# Side-chain edits in a minibinder against a Klebsiella tetratricopeptide repeat protein

The target is a tetratricopeptide repeat protein from Klebsiella, possibly one domain of it.

Target sequence: MANSRVYYTSCDCYSTTSDRDSQLSKLKAAGENGDVEAQYALGLMYLYGEILDVDYQQAKIWYEKAAAQNDAQAQFELGVMNERGEGGNINTGQAITWFGLACKNGHKEGCKCQEYLLKSKGISE

Starting binder: DRERKERRLRAAERAAEILENALEGEKDPERRRALAQIIIAVDILENLIRKEPPDRERIRYLLADILRNLKEWFPDDEEPQRALEILEDLAEDV

Computed backbone of the complex, before any changes:
């Protein structure tokens, strides 16, 4: 069963088709053209390996594109990836930075994660 | 087994239907975006559940993310909270 629901992106490019390669192609094109929801979806797909094998480096690339457009959920996910060392070494400093950006953009759990990590490094005041 | 997989898929599909209906009524741009992102995650969840063998750890990880985002963006909304309850039961089943 390969048919996917129509996803709500600004271009409707992730739709119910019978061909997953075509869906991925459309999402990649939309993401390259700046569709932030497509960029986020690509990050998820590479992180969880739904269409493609898990590829943390590609997940980071796509999440970073969405985060550069202030997508708070993508910023939060980058924080989690850096805290877990997904696609590299654990980088708590970078995680704090991403969680702080997510917090600034309204992501409440990002605020909590940033505070927690600052406290664990002895930076809390 | 096959009965468990079908039960899990039905739960994810019901949650997705509820969230899609909530999206149709949501007018706030940020909340619409959050719902759309959660719906995408539920579709990925359905596909992970279909895989043989299922990667149980990834299913749990994705479910935790979905539940966290539902609580973050829709803590007081009746429809998303119904979807959250369904997905919480799914997480206990996995």

All structures, and all judgments of whether an edit strengthens, weakens or maintains binding, are computed rather than measured.

## The two contacting helices

Step 1 is Y61→E in binder helix 3, where the tyrosine lies against target Y48 and R84 and hydrogen-bonds to R84 and E86. The score is essentially unchanged, and the starting design remains the running best. Glutamate only grazes target Y48, but a new salt bridge from binder R68 to target E77 may offset the losses.

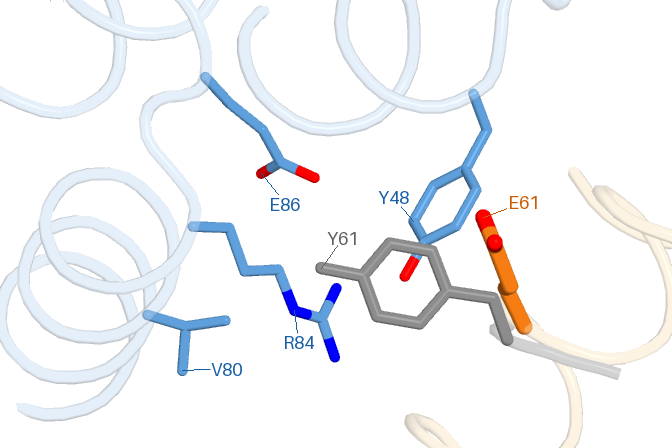
Y61→E beside target Y48, R84 and E86, with the old side chain gray, the new one orange and target residues blue. These views use one predicted model apiece and draw its polar contacts as dashes; some don't hold up in repeat predictions, and the text doesn't count them.

Step 2, R33→Y in helix 2, replaces an arginine that rests on target V36 and forms a salt bridge with D71. The variant is inferior by the score and is dropped. It has no reliable pose; plausibly, this acidic patch prefers a positive charge to a neutral ring.

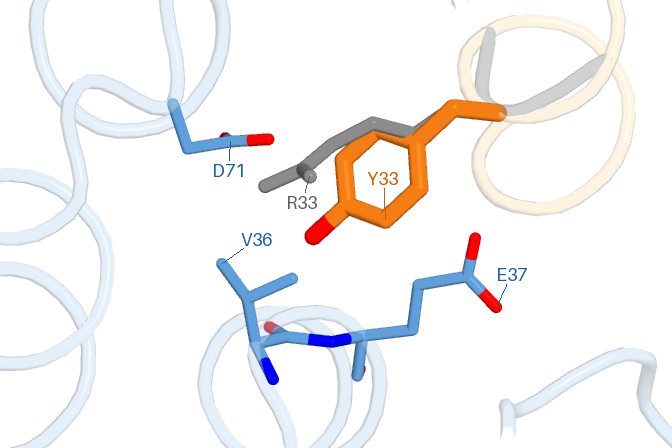
R33→Y laid onto the earlier pose, with target V36, E37 and D71.

Step 3 combines I40→F in helix 2 with N69→T in helix 3. The isoleucine contacts target Y7 and A41, while the asparagine brushes Y40, Q73 and H107. Predicted binding is tighter, and both edits enter the running best. F40 reaches target Y8, A41, L44 and M45, and binder T69 and W73 each hydrogen-bond to target Q73. Fuller hydrophobic packing and the added bonds could both contribute.

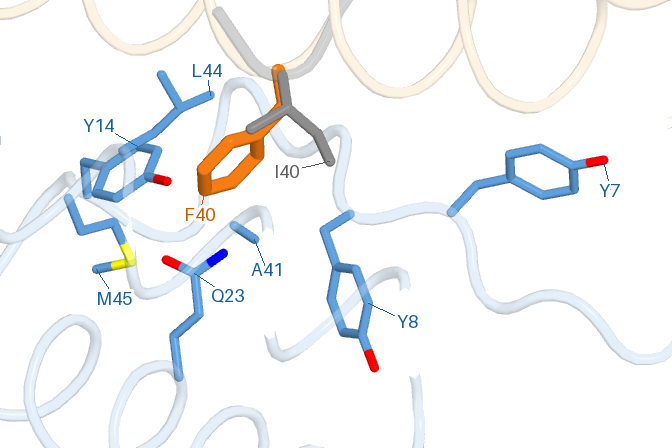
I40→F among target Y7, Y8, A41, L44 and M45.

Step 4 pairs L48→F in helix 2 with R68→G in helix 3. The leucine touches target E50, and the arginine sits near the like-charged target R84. By the score, the pair is far inferior and is discarded. The binder shifts, with F48 against target Y48 and G68 scarcely reaching H107 and E109. The bulkier ring may displace the binder, or glycine may loosen its helix.

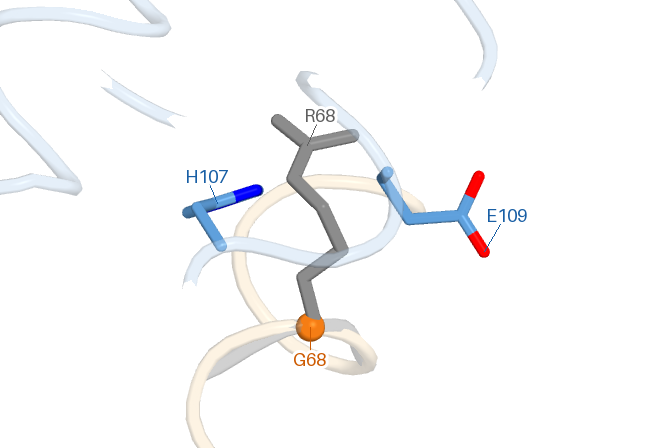
R68→G near target H107 and E109, with the old binder laid onto the new pose.

Step 5 makes D43→T in helix 2 and D65→R. D43 has no consistent partner, while D65 hydrogen-bonds to target Y48 and lies near the like-charged E77. This variant is predicted to bind much more weakly and is not kept. No dependable pose emerges. Arginine might complement target E77 yet be too long for the site, although the threonine could also be responsible.

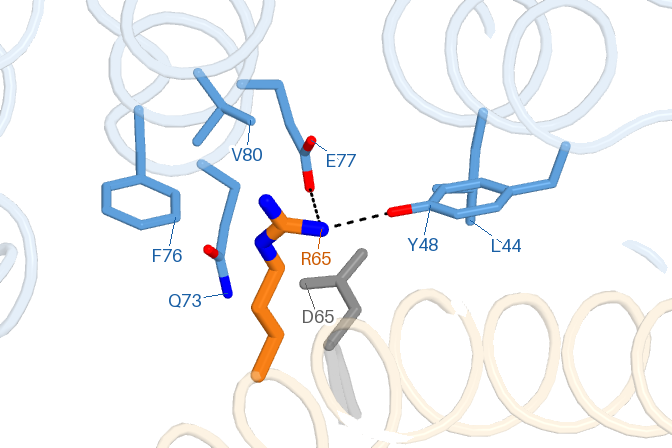
D65→R with target Y48, F76 and E77.

In step 6, A36→G removes a helix 2 methyl group that contacts target Y7. The design is superior by the score and becomes the running best. Glycine only skims target Y8. It may give the target's tyrosines room, but no new contact explains the gain.

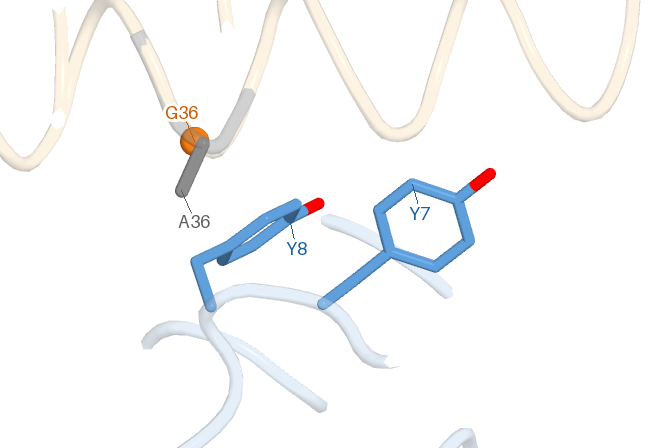
A36→G beside target Y7 and Y8.

## The edges of the interface

Step 7 joins N47→L in helix 2 to E72→M in helix 3. The asparagine lightly touches target E50; the glutamate lies against H107 and K108 and hydrogen-bonds to the backbone of K108 and E109. Predicted binding is far weaker, so neither edit is retained. In a shifted pose, L47 meets target E50 and I51, while M72 keeps the packing without the backbone bonds. Losing those bonds is a likely cost, though not an isolated one.

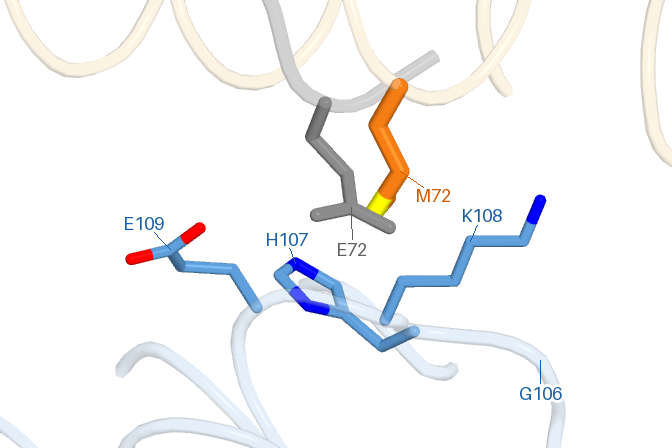
E72→M at target H107, K108 and E109.

Step 8 is L48→Q, at a leucine now in only marginal contact with target Y48, G49 and E50. The result is inferior by the score, and leucine stays. Glutamine hydrogen-bonds to target E50 and the Y48 backbone, but binder I44 loses target M45 and binder R58 loses V54. Here the polar gains may not repay the lost packing.

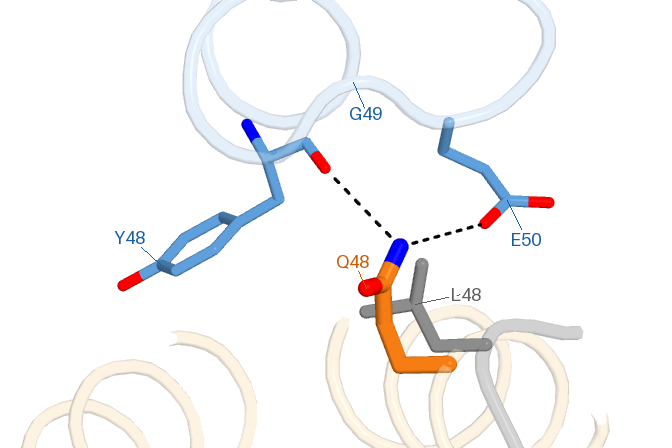
L48→Q beside target Y48, G49 and E50.

Step 9, W73→R in helix 3, replaces a tryptophan that hydrogen-bonds to target Q73 and leans on H107. The variant is predicted to bind far more weakly and is set aside. Its pose is uncertain. Arginine can also donate hydrogen bonds, so the rigid, uncharged ring may be what matters.

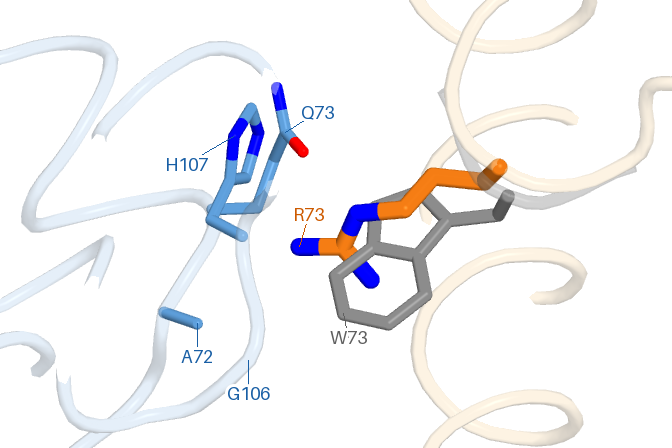
W73→R laid onto the earlier pose, with target Q73 and H107.

Step 10 makes E13→Q in helix 1, where the glutamate just reaches target R5. Predicted binding is about the same, and the running best stands. Glutamine finds no lasting partner, consistent with a peripheral position.

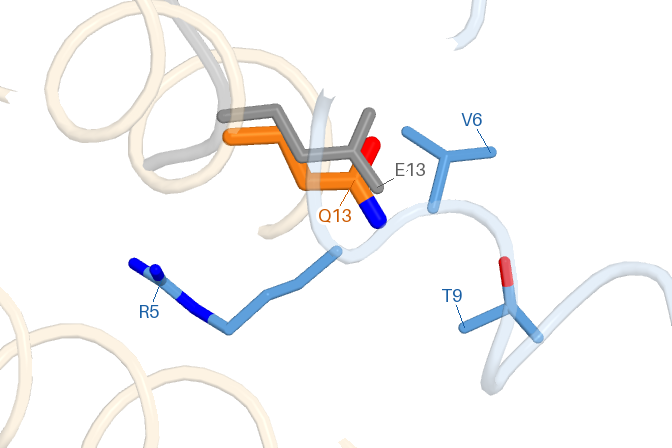
E13→Q near target R5, V6 and T9.

## Around target Y48 and the acidic patches

Step 11 is D65→Q alone, at the aspartate that bonds to target Y48 but sits close to E77. The edit is superior by the score and is carried forward. Glutamine hydrogen-bonds to target Y40, Y48 and Y63 and lies against Y48 and E77, while binder R68 gains a salt bridge to E77. The longer, neutral amide probably relieves repulsion while reaching more tyrosine hydroxyls.

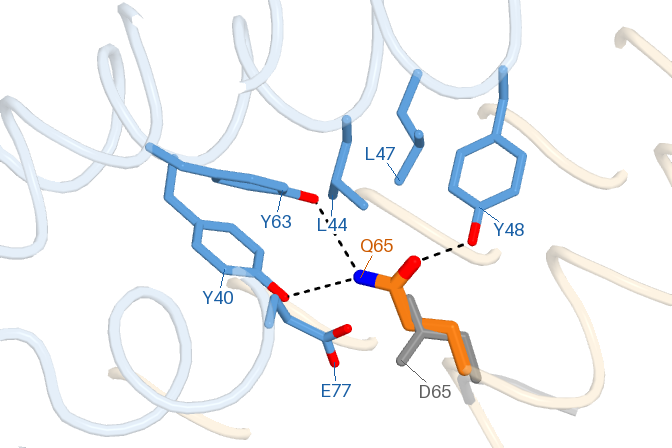
D65→Q among target Y40, Y48, Y63 and E77.

Step 12 combines Q37→R in helix 2 with E72→V. The glutamine rests on target Y40 and hydrogen-bonds to D71; the glutamate holds the target's K108 and E109 backbone. The pair is far inferior by the score and is dropped. R37 forms salt bridges with target E37 and D71, but V72 hardly reaches E109, the pose moves, and binder T69 loses target Q73. As in step 7, the lost backbone bonds are a plausible cause.

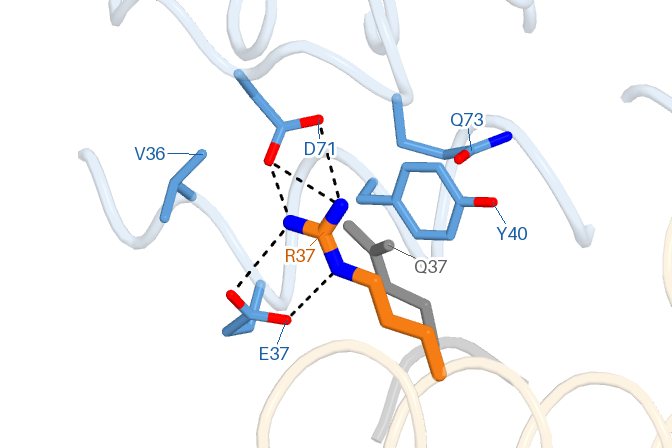
Q37→R with target E37, Y40, D71 and Q73.

Step 13 couples Q37→R, at the same Y40 and D71 site, with N47→A, whose asparagine now hydrogen-bonds to target E50. Binding is predicted to weaken, and the running best is unchanged. R37 makes the same salt bridges, while alanine touches E50 without bonding to it. The pose shifts and binder T69 again loses target Q73, so either edit could carry the cost.

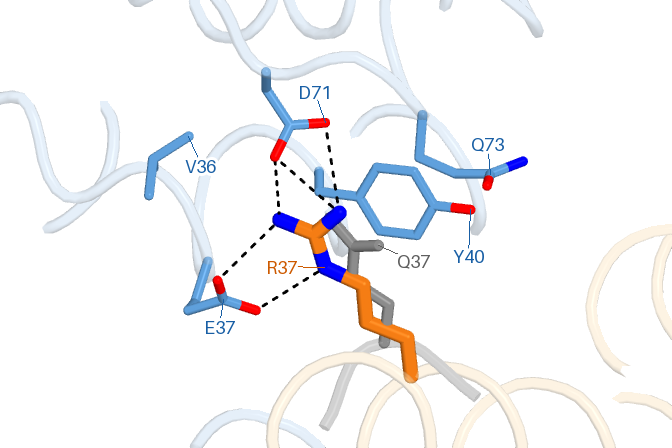
Q37→R beside target V36, E37, Y40 and D71.

Step 14, E20→S in helix 1, replaces the salt-bridge partner of target R5. The score marks this variant as far inferior, and it is discarded. No trustworthy pose is found. Serine is short and uncharged, which suggests that the ion pair helps position the binder.

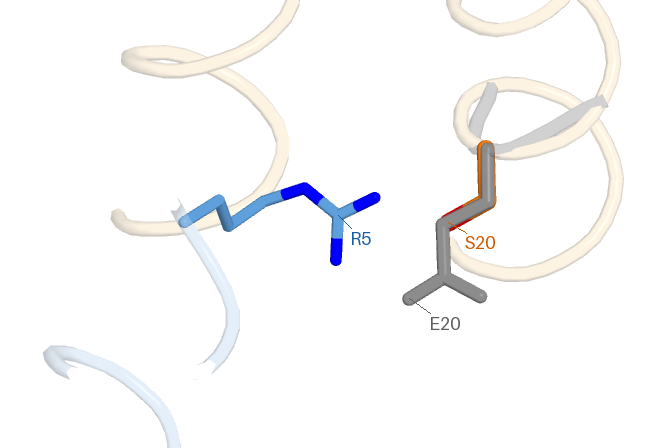
E20→S laid onto the earlier pose, with target R5.

Step 15 brings Q37→R together with Y61→R. The glutamine contacts target Y40 and D71, and the tyrosine touches Y48 and hydrogen-bonds to R84 and E86. This design is predicted to bind more tightly and becomes the running best. R37 again bridges target E37 and D71. R61 hydrogen-bonds to target Y48 and forms a salt bridge with E86, despite the nearby positive R84. Charge pairing at both sites probably helps, and binder E72 and N47 are intact this time, but neither arginine is tested alone.

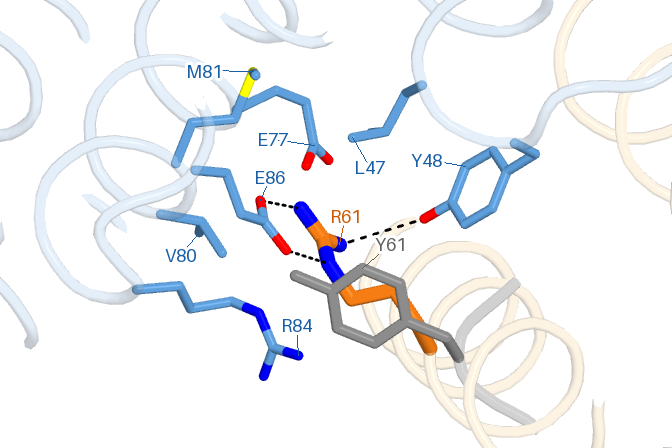
Y61→R among target Y48, R84 and E86.

## The flanking contacts

Step 16 makes L48→H and E72→D. The leucine grazes target Y48, while the glutamate bonds to the K108 and E109 backbone. The variant is inferior by the score and is not adopted. H48 gains a hydrogen bond to the target's Y48 backbone, but D72 loses both of its predecessor's. Aspartate keeps the charge and is one carbon shorter, so reach appears to matter, although the histidine may share the cost.

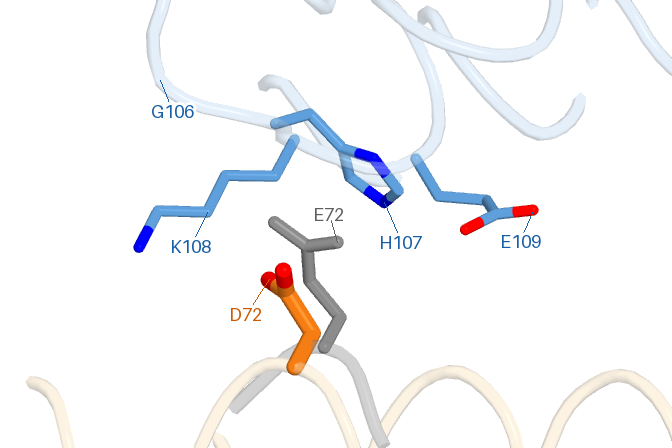
E72→D at target H107, K108 and E109.

Step 17 pairs E13→R with R33→I. E13 has no stable contact, and R33 now forms a salt bridge with target E37. Much weaker binding is predicted, and both edits are dropped. R13 finds no partner, and I33 only brushes target E37. Together with step 2, this points to the lost positive charge at 33, though an effect of R13 is not excluded.

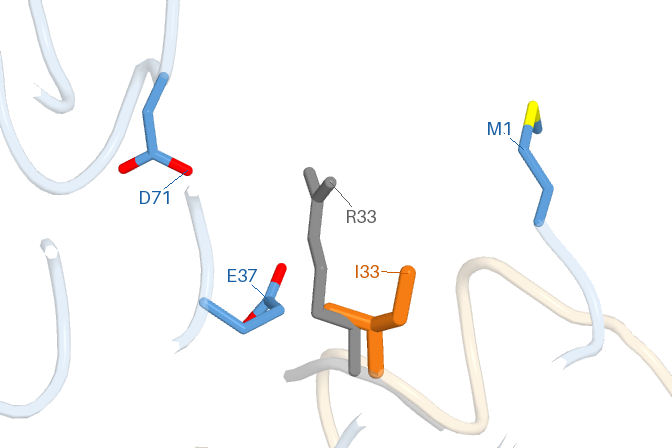
R33→I near target E37 and D71.

Step 18 combines D43→Q with L48→Q. The aspartate at this stage forms a salt bridge with target R5, and the leucine lightly touches Y48. The pair is superior by the score and joins the running best. Q43 skims target Y8 and T9, Q48 hydrogen-bonds to the Y48 backbone, and binder W73 regains its bond to target Q73. Unlike in step 8, no packing is lost. The changed background or Q43 may account for the different outcome; the contacts do not settle which.

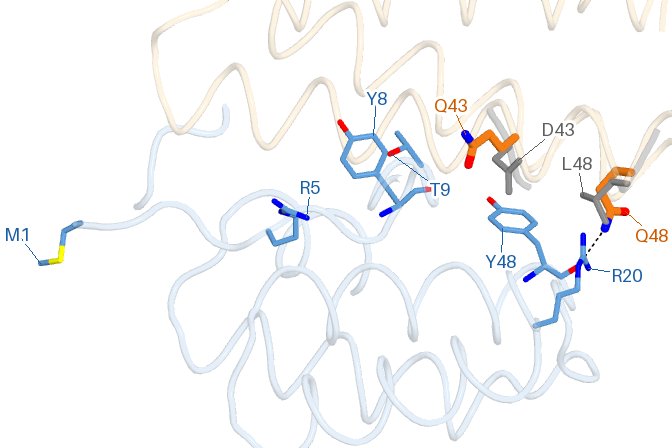
D43→Q and L48→Q with target R5, Y8, T9 and Y48.

Step 19 makes R61→Y and L62→W in helix 3. The arginine bonds to target Y48 and E86, and the leucine rests on Y48. The variant is predicted to bind far more weakly and is discarded. It has no convincing pose. Tyrosine at 61 is accommodated in earlier designs, so crowding by tryptophan is a reasonable suspicion, perhaps compounded by the lost salt bridge.

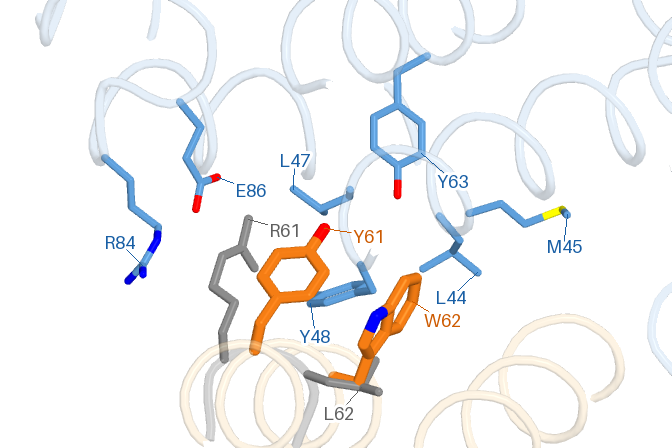
R61→Y and L62→W laid onto the earlier pose, with target L44, Y48, R84 and E86.

## What the predictions favor

The overall best is the design from step 18, carrying A36→G, Q37→R, I40→F, D43→Q, L48→Q, Y61→R, D65→Q and N69→T. It is far superior to the start by the score, and its interface is predicted with confidence.

Final binder: DRERKERRLRAAERAAEILENALEGEKDPERRRALGRIIFAVQILENQIRKEPPDRERIRRLLAQILRTLKEWFPDDEEPQRALEILEDLAEDV

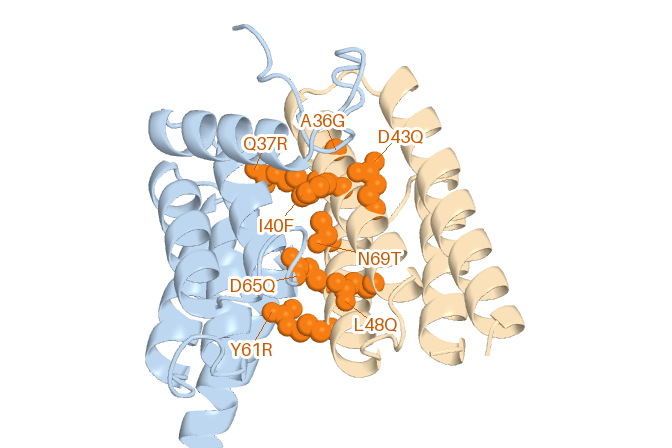
The final complex, with the target pale blue, the binder pale orange and side chains that differ from the start as orange spheres.

On binder helix 2, the predictions favor arginines at 33 and 37 facing the target's acidic E37 and D71, glycine at 36, and phenylalanine at 40 against target Y8, A41, L44 and M45. Binder I44 and N47 meet target E50. Glutamine at 48 can bond to the target's Y48 backbone, but is favored only in the later background alongside Q43.

On helix 3, binder R58, R61, L62 and Q65 gather around target Y48. Arginine at 61 also reaches target E86, and a neutral amide at 65 suits the tyrosines beside E77 better than aspartate does. Farther along, the favored design keeps R68 on target F76, a full-length glutamate at 72 for the K108 and E109 backbone, and tryptophan at 73 beside target Q73.

Single edits argue against replacing binder R33 with tyrosine, W73 with arginine or E20 with serine, although E20 is not among the final design's steady contacts. Paired edits caution, less conclusively, against shorter or nonpolar residues at 72, nonpolar residues at 47, larger rings at 48 or 62, arginine at 65 and glycine at 68.